Researcher: The target is a DUF1064 domain-containing protein: MKRSKYGNVPTIGADGVRFASKAEAKRDAELLLLGRANKIHGIQRQPKFDLRVNGRLICRYVGDWSYRDGPAREHNSPLVVEDCKGVQTPAFKIKWALAKALYPAIEWRLTAAGGGYRVAA

The starting minibinder is: DEDVEAQQDAFLDRQADVFRRALARVRAGEITIEELFEQAKQNMSPSDRRQFEAFQRAFQSQQ

In silico complex, binder last:
């Protein structure tokens, strides 16, 4: 495992998956625990969304996770898309705002950057 | 810190609401998406603007 001496240190998660930061690895482990406790289900990593306005593709948004916020037997659990963003660049802010505007039925959650461990309910 | 986190959340909510209203104008044909991006840049530092312009180039190359 070769790593740069600068910036984020890639981190191996509970199931051997690589993450760009310790905050992402910690949140992934928390989500896996919530899934095992049947509080959420259908966890996916790196979900992708085409953001289109008037038929034009503006950009693609890639979240960190998506999951259904409820037990596995619940058919209408809300879809959550979560991003663990430490630095919120102008490009990220625009993509986030677009995603929220284009997919209002999705619950969009942003993990707090300062502590690196803000937990969505 | 809770105060910092709450301030960040409030800022993002205000930006999302402003952007959502501007996007509605784009959808209605009142302004173009390009005009929306130029308006967004008016509130950016020079450094943030340079980063945003890299995003604009990626968008334009996909057209």
């Amino acid at each position: 495992m070769k790593r740069s001496k600068y910036g984020n240190v890639p981190t191996i998660g509970a199931d051997g998956v690589r993450f760009a930061s310790k905050a992402e690895a910690k949140r992934d482990a928390e989500l896996l625990l919530l899934g095992r406790a049947n509080k959420i289900h259908g966890i996916q990593r790196q979900p992708k969304f085409d953001l289109r306005v008037n038929g034009r593709l503006i950009c693609r948004y890639v979240g960190d996770w998506s999951y259904r916020d409820g037990p596995a037997r619940e058919h209408n659990s809300p879809l959550v898309v979560e991003d663990c963003k430490g630095v919120q660049t102008p490009a990220f802010k625009i993509k986030w705002a677009l995603a929220k505007a284009l997919y209002p039925a999705i619950e969009w959650r942003l993990t707090a950057a300062g502590g690196g461990y803000r937990v969505a309910a | 810190d809770e105060d910092v986190e709450a301030q960040q959340d409030a800022f993002l909510d205000r930006q999302a609401d402003v952007f959502r209203r501007a996007l509605a104008r784009v959808r209605a044909g009142e302004i173009t998406i390009e005009e929306l991006f130029e308006q967004a840049k008016q509130n950016m530092s020079p450094s943030d603007r340079r980063q945003f312009e890299a995003f604009q180039r990626a968008f334009q190359s996909q057209q």

Modeller: All the structures and outcomes here are computed predictions, not measurements.

Researcher: Say whether D13P+F52Y+F55M raises predicted binding.

Modeller: It doesn't; it lowers it, and the complex cannot be modelled reliably. In the starting binder, Asp13 forms a salt bridge with the target's Lys100, Phe52 rests on its Ile94, and Phe55 on its Cys59, Ile94 and Lys95. Proline removes the charge and may disrupt the binder's first helix, but any of these mutations could be responsible.

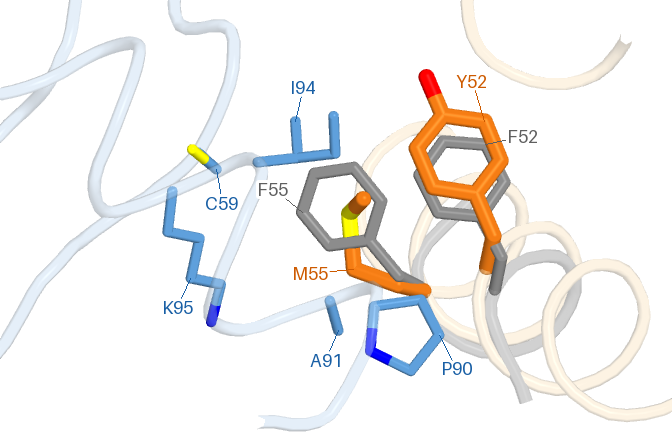
F55M and F52Y, with old side chains gray, new ones orange, and target residues including Cys59, Ile94 and Lys95 blue. In every panel, a dashed line is a polar contact in that particular model; some don't hold up in repeat predictions, and the text doesn't count them.

Researcher: How does Q51D+F59Y affect recognition of the target?

Modeller: Predicted recognition improves, making this the running best. In the binder's third helix, Asp51 settles against target Pro90, which glutamine only grazed. Tyr59 keeps phenylalanine's contact with target Ile58 and adds a hydrogen bond to target Arg56, a plausible benefit of putting a hydroxyl on the ring. Binder Gln62 also gains a hydrogen bond to the target's backbone at Ile58.

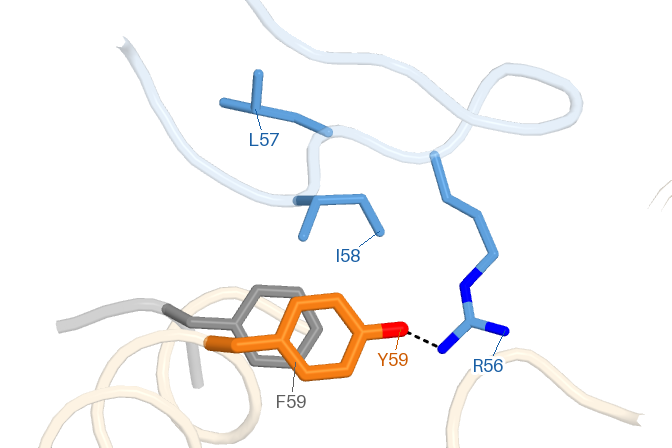
F59Y beside target Arg56, Leu57 and Ile58.

Researcher: Up, down, or flat: predicted binding after I33L+Y59K?

Modeller: Sharply down, with no dependable placement of the binder. Its Ile33 and Tyr59 both lie against the target's Ile58. Leucine changes the shape of that packing, while lysine removes the ring and brings a positive charge near target Arg56. Either could hurt.

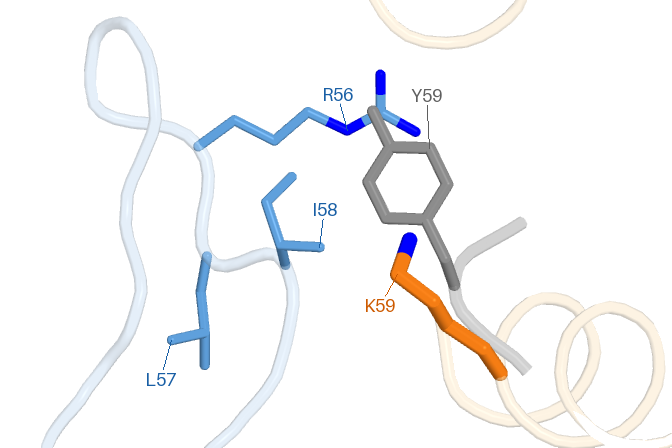
Y59K beside target Arg56, Leu57 and Ile58.

Researcher: Does binding get worse or better with the L23M+V26W variant?

Modeller: Much worse, by prediction, and the binder's position becomes uncertain. In its first helix, Leu23 sits against the target's Val53 and Leu102, while Val26 just brushes the target's Val53 and Asn54. Tryptophan may be too bulky there, though losing leucine's fit could matter too.

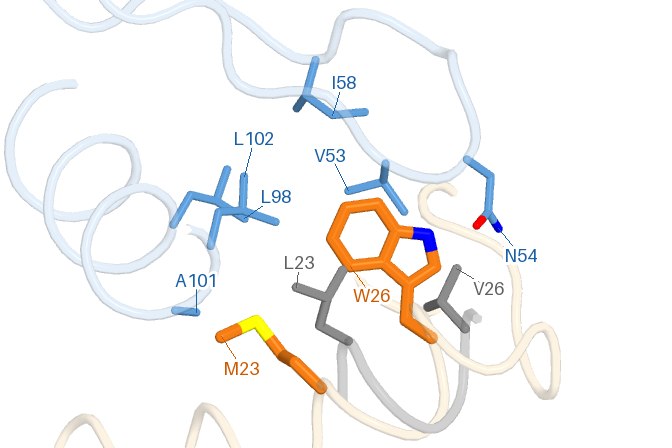
L23M+V26W laid onto the earlier design's pose, near target Val53, Asn54 and Leu102.

Researcher: Is the R20P+F55L version a better binder than the running best?

Modeller: No, it is predicted to be far poorer, with no convincing bound arrangement. The binder gives up Arg20, which lies against target Ala101, and the Phe55 ring, which covers target Cys59 and Ile94. Again a helical proline arrives together with the loss of that ring, so their effects can't be separated.

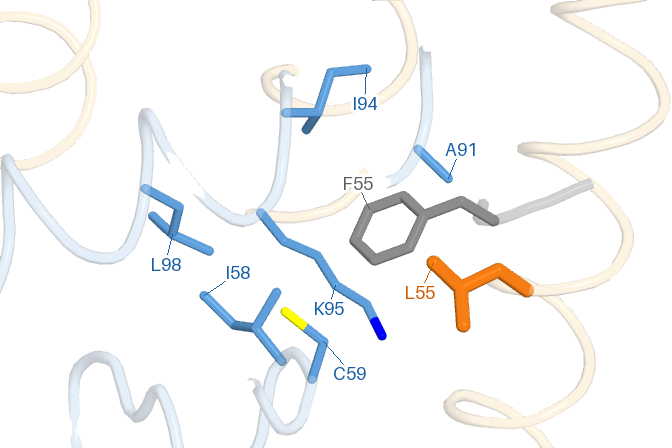
F55L among target Cys59, Ile94 and Lys95.

Researcher: Say whether F37M raises predicted binding.

Modeller: It doesn't; it lowers it, and leaves the docking uncertain. Phe37, in the binder's second helix, leans on the target's Ile58. Methionine is also hydrophobic, so this lone mutation suggests that the ring's size or rigidity matters.

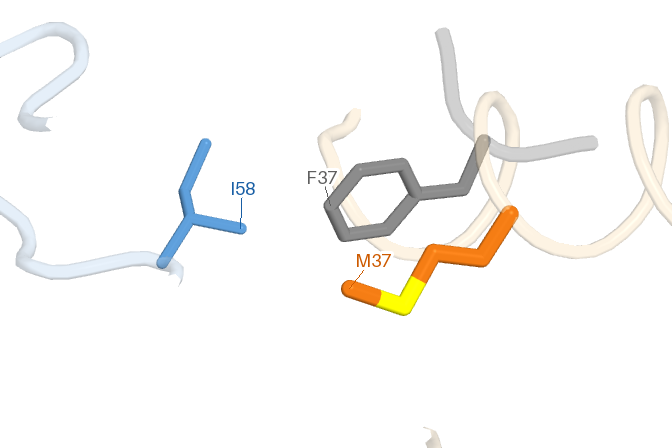
F37M beside target Ile58.

Researcher: What does F19M do to recognition?

Modeller: Recognition improves in the prediction, and the mutation is kept. Binder Met19 touches the same target residues as phenylalanine did: Ile94, Ala97 and Leu98. A flexible chain may fit this hydrophobic helix face more comfortably than a ring. A salt bridge also appears between binder Asp9 and target Lys85.

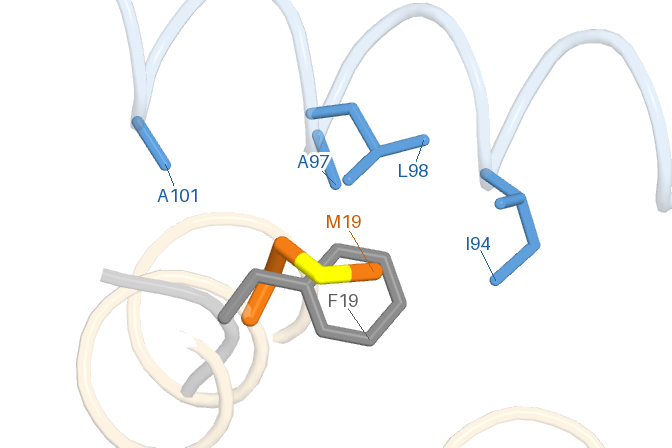
F19M against target Ile94, Ala97 and Leu98.

Researcher: Up, down, or flat after A16V+R27N+Q62I?

Modeller: Predicted binding is up, and all three carry forward. Binder Val16 reaches target Ala97 as well as Lys100, which alanine already touched. Binder Asn27 hydrogen-bonds to target Asn54, where arginine made only glancing contact, and binder Ile62 packs against target Leu57, which glutamine merely skimmed. Each pairs like with like, nonpolar or polar, but none can be credited alone.

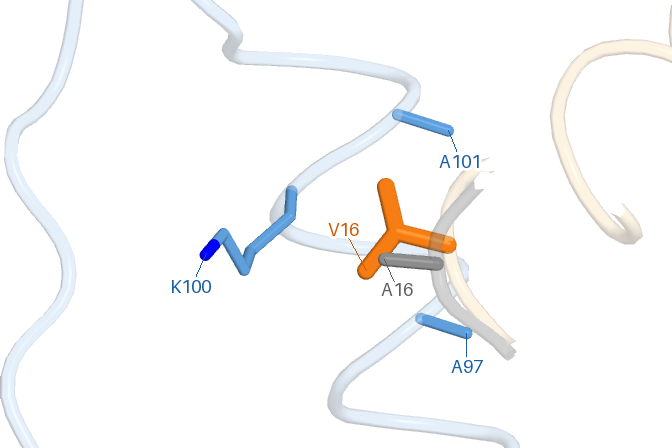
A16V near target Ala97, Lys100 and Ala101.

Researcher: Is binding worse or better with F11D+I33M?

Modeller: Better, the prediction says, so this becomes the running best. Binder Asp11 gives up phenylalanine's contact with target Lys93, and Met33 keeps isoleucine's partners, target Val53 and Ile58. The gains lie elsewhere: the binder's Leu12, Gln15 and Phe37 now meet the target's Gln88, Lys93 and Ile94, respectively. The binder may be seating slightly differently.

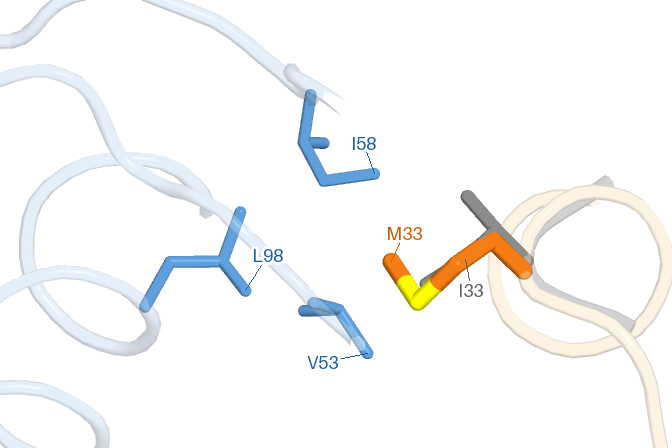
I33M near target Val53, Ile58 and Leu98.

Researcher: Does M33I+F52M make a better binder than the running best?

Modeller: No, a poorer one is predicted. Binder Ile33 holds target Ile58 but loses Val53, and binder Met52 holds target Ile94 but loses Pro90. The binder's Leu23 and Phe37 also slip off the target's Leu102 and Ile94. New contacts with target Arg56 apparently don't make up for the thinner hydrophobic packing.

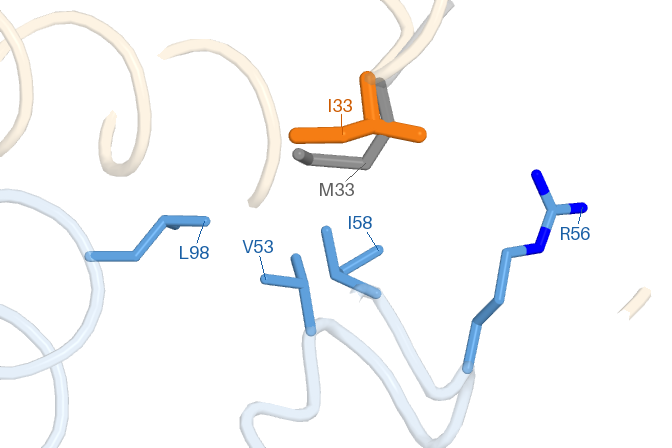
M33I near target Val53, Arg56 and Ile58.

Researcher: Say whether V16D+L23V raises predicted binding.

Modeller: It doesn't; it lowers it. Binder Asp16 gains a salt bridge with target Lys100 but loses valine's contact with Ala97. Binder Val23, shorter than leucine, leaves target Val53 and hardly reaches Leu98 and Leu102. The new charge pair seems not to repay the lost packing.

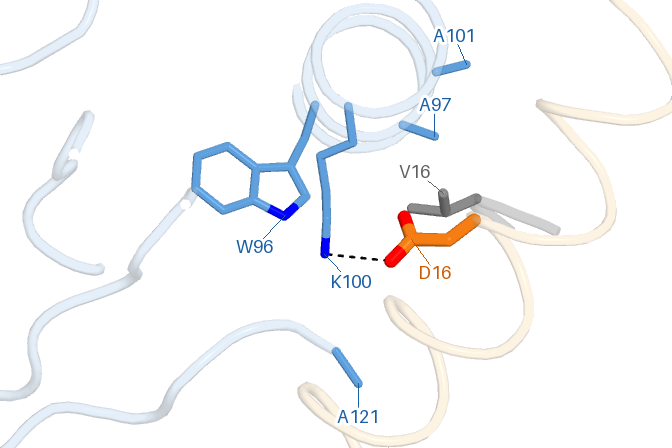
V16D near target Trp96, Ala97 and Lys100.

Researcher: How is recognition affected by R25K+M33I?

Modeller: Predicted recognition suffers. Neither arginine nor lysine at binder position 25 engages the target consistently, and Ile33 touches target Val53 and Ile58 just as methionine does. Binder Leu12 loses target Gln88, while binder Tyr59 and Gln63 pack against target Arg56. These contacts don't clearly explain the drop.

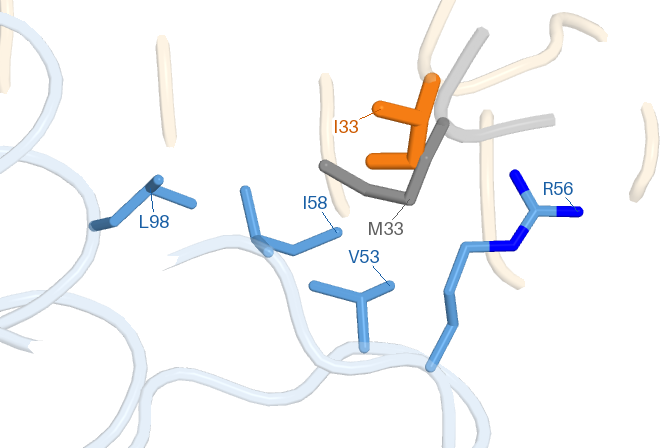
M33I beside target Val53, Ile58 and Leu98.

Researcher: Up, down, or flat with L23V+V26A+M33I?

Modeller: Far down, in the prediction. Binder Val23 loses target Leu98 but picks up Ala101, Ala26 makes a backbone hydrogen bond to target Asn54, and Ile33 adds target Arg56. Further off, the binder's Phe37, Met44 and Asp51 lose contacts with the target's Ile94, Pro90 and Ala91. Smaller side chains may let the binder tilt away from that helix.

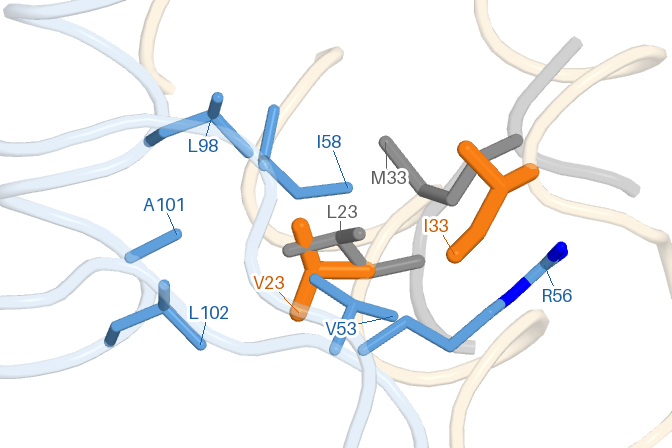
L23V and M33I among target Val53, Ile58, Leu98 and Leu102.

Researcher: Does Q15I+V26A make binding worse or better?

Modeller: Predicted binding is much worse. Binder Ile15 lies against target Lys93 as glutamine does, though it cannot hydrogen-bond through its side chain. Binder Ala26 again bonds through the backbone to target Asn54. Meanwhile, the binder's Leu12, Phe37 and Asp51 lose their packing on the target's Gln88, Ile94 and Pro90, suggesting a broader loosening.

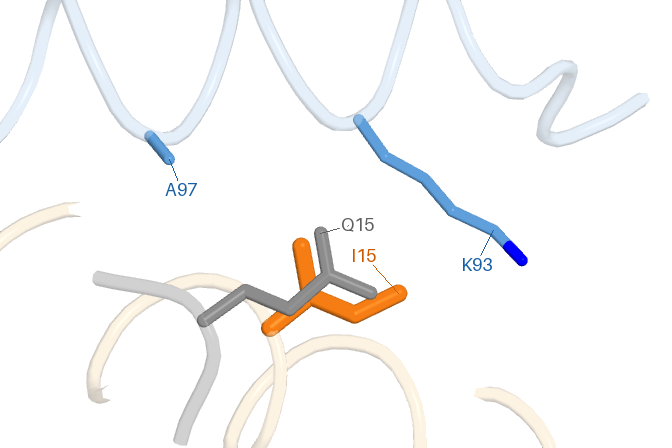
Q15I beside target Lys93 and Ala97.

Researcher: Is F52M alone an improvement on the running best?

Modeller: No, it is modelled as a far poorer binder. Its Met52 still touches the target's Pro90 and Ile94, yet binder Met19 loses target Leu98, and binder Leu23 loses target Val53 and Leu102. The ring may brace the binder so that its first helix sits properly. The loss is larger than with M33I alongside, which the contacts don't readily explain.

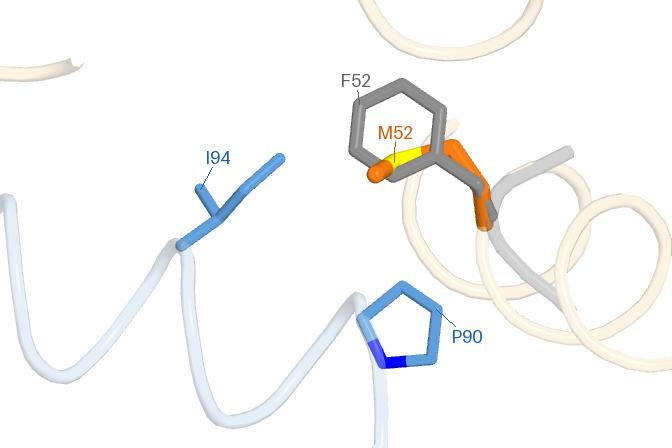
F52M against target Pro90 and Ile94.

Researcher: Say whether A10E+V26A raises predicted binding.

Modeller: It doesn't; it lowers it greatly. Binder position 10 has no lasting target contact as alanine or glutamate. Binder Ala26 makes the backbone hydrogen bond to target Asn54, and binder Leu12 loses target Gln88. That hardly accounts for so large a fall. Val26 may support the binder's own fold, though V26A isn't isolated here.

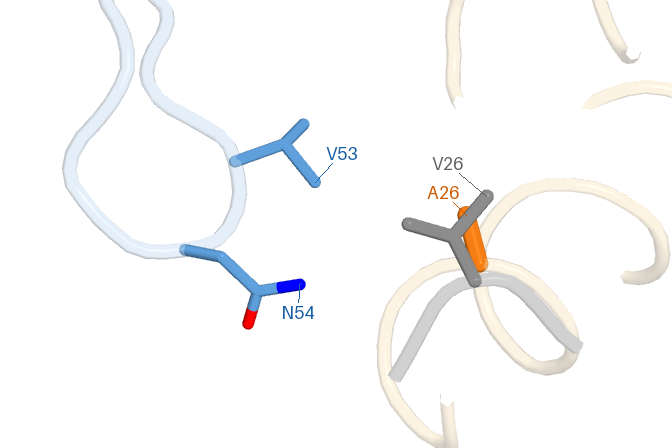
V26A beside target Val53 and Asn54.

Researcher: What is the effect of V26A+F52M on recognition?

Modeller: Recognition suffers badly in the prediction. Binder Met52 keeps target Ile94 but loses Pro90. Hydrogen bonds appear from the binder's Ala26 and Asn27 to target Asn54, and from its Gln15 to target Lys93. However, binder Met19 and Leu23 lose the same packing as with F52M alone, so that mutation could be enough to explain the decline.

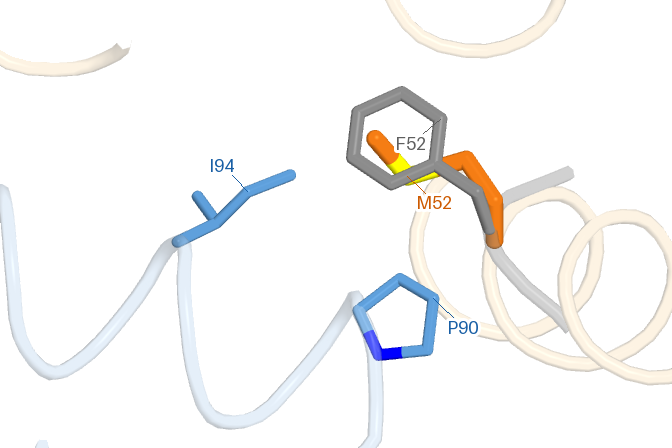
F52M near target Pro90 and Ile94.

Researcher: Which design is best overall?

Modeller: The one carrying Q51D+F59Y, F19M, A16V+R27N+Q62I and F11D+I33M. It has a confidently modelled interface and is predicted to bind far better than the starting design.

Its sequence is: DEDVEAQQDADLDRQVDVMRRALARVNAGEITMEELFEQAKQNMSPSDRRDFEAFQRAYQSIQ

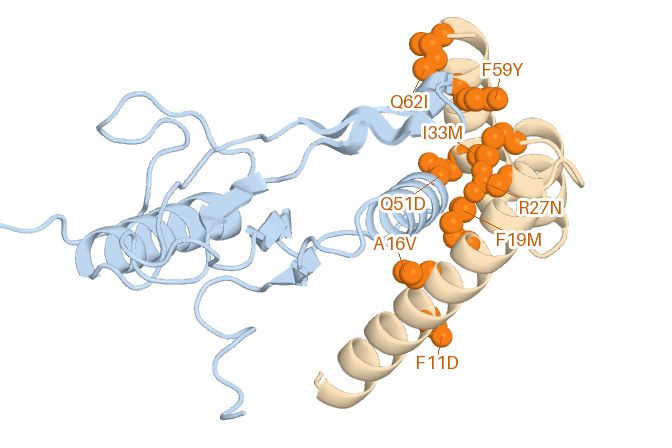
The whole final complex, with the target pale blue, the binder pale orange, and side chains that differ from the start as orange spheres.

Researcher: What does this target want from a binder?

Modeller: The predictions favor well-fitted hydrophobic cover for the target's helix from Pro90 to Leu102 and its strand residues Val53, Leu57 and Ile58. On the binder, that means rings at Phe37 and Phe52, and probably Phe55, but flexible methionine at position 19. Val16, Leu23, Met33 and Ile62 complete the packing, though their evidence comes from combined mutations.

Around that core, the favored design has polar partners: binder Tyr59 and Glu34 for target Arg56, binder Asn27 for target Asn54, binder Asp9 for target Lys85, and binder Asp51 for the target's backbone at Ala91.

The predictions argue against methionine at binder positions 37 and 52. Less directly, they discourage prolines in the first helix, lysine at 59, shortening Leu23, and replacing Val26 with alanine or tryptophan. An extra hydrogen bond or salt bridge does not appear to be worth losing hydrophobic packing.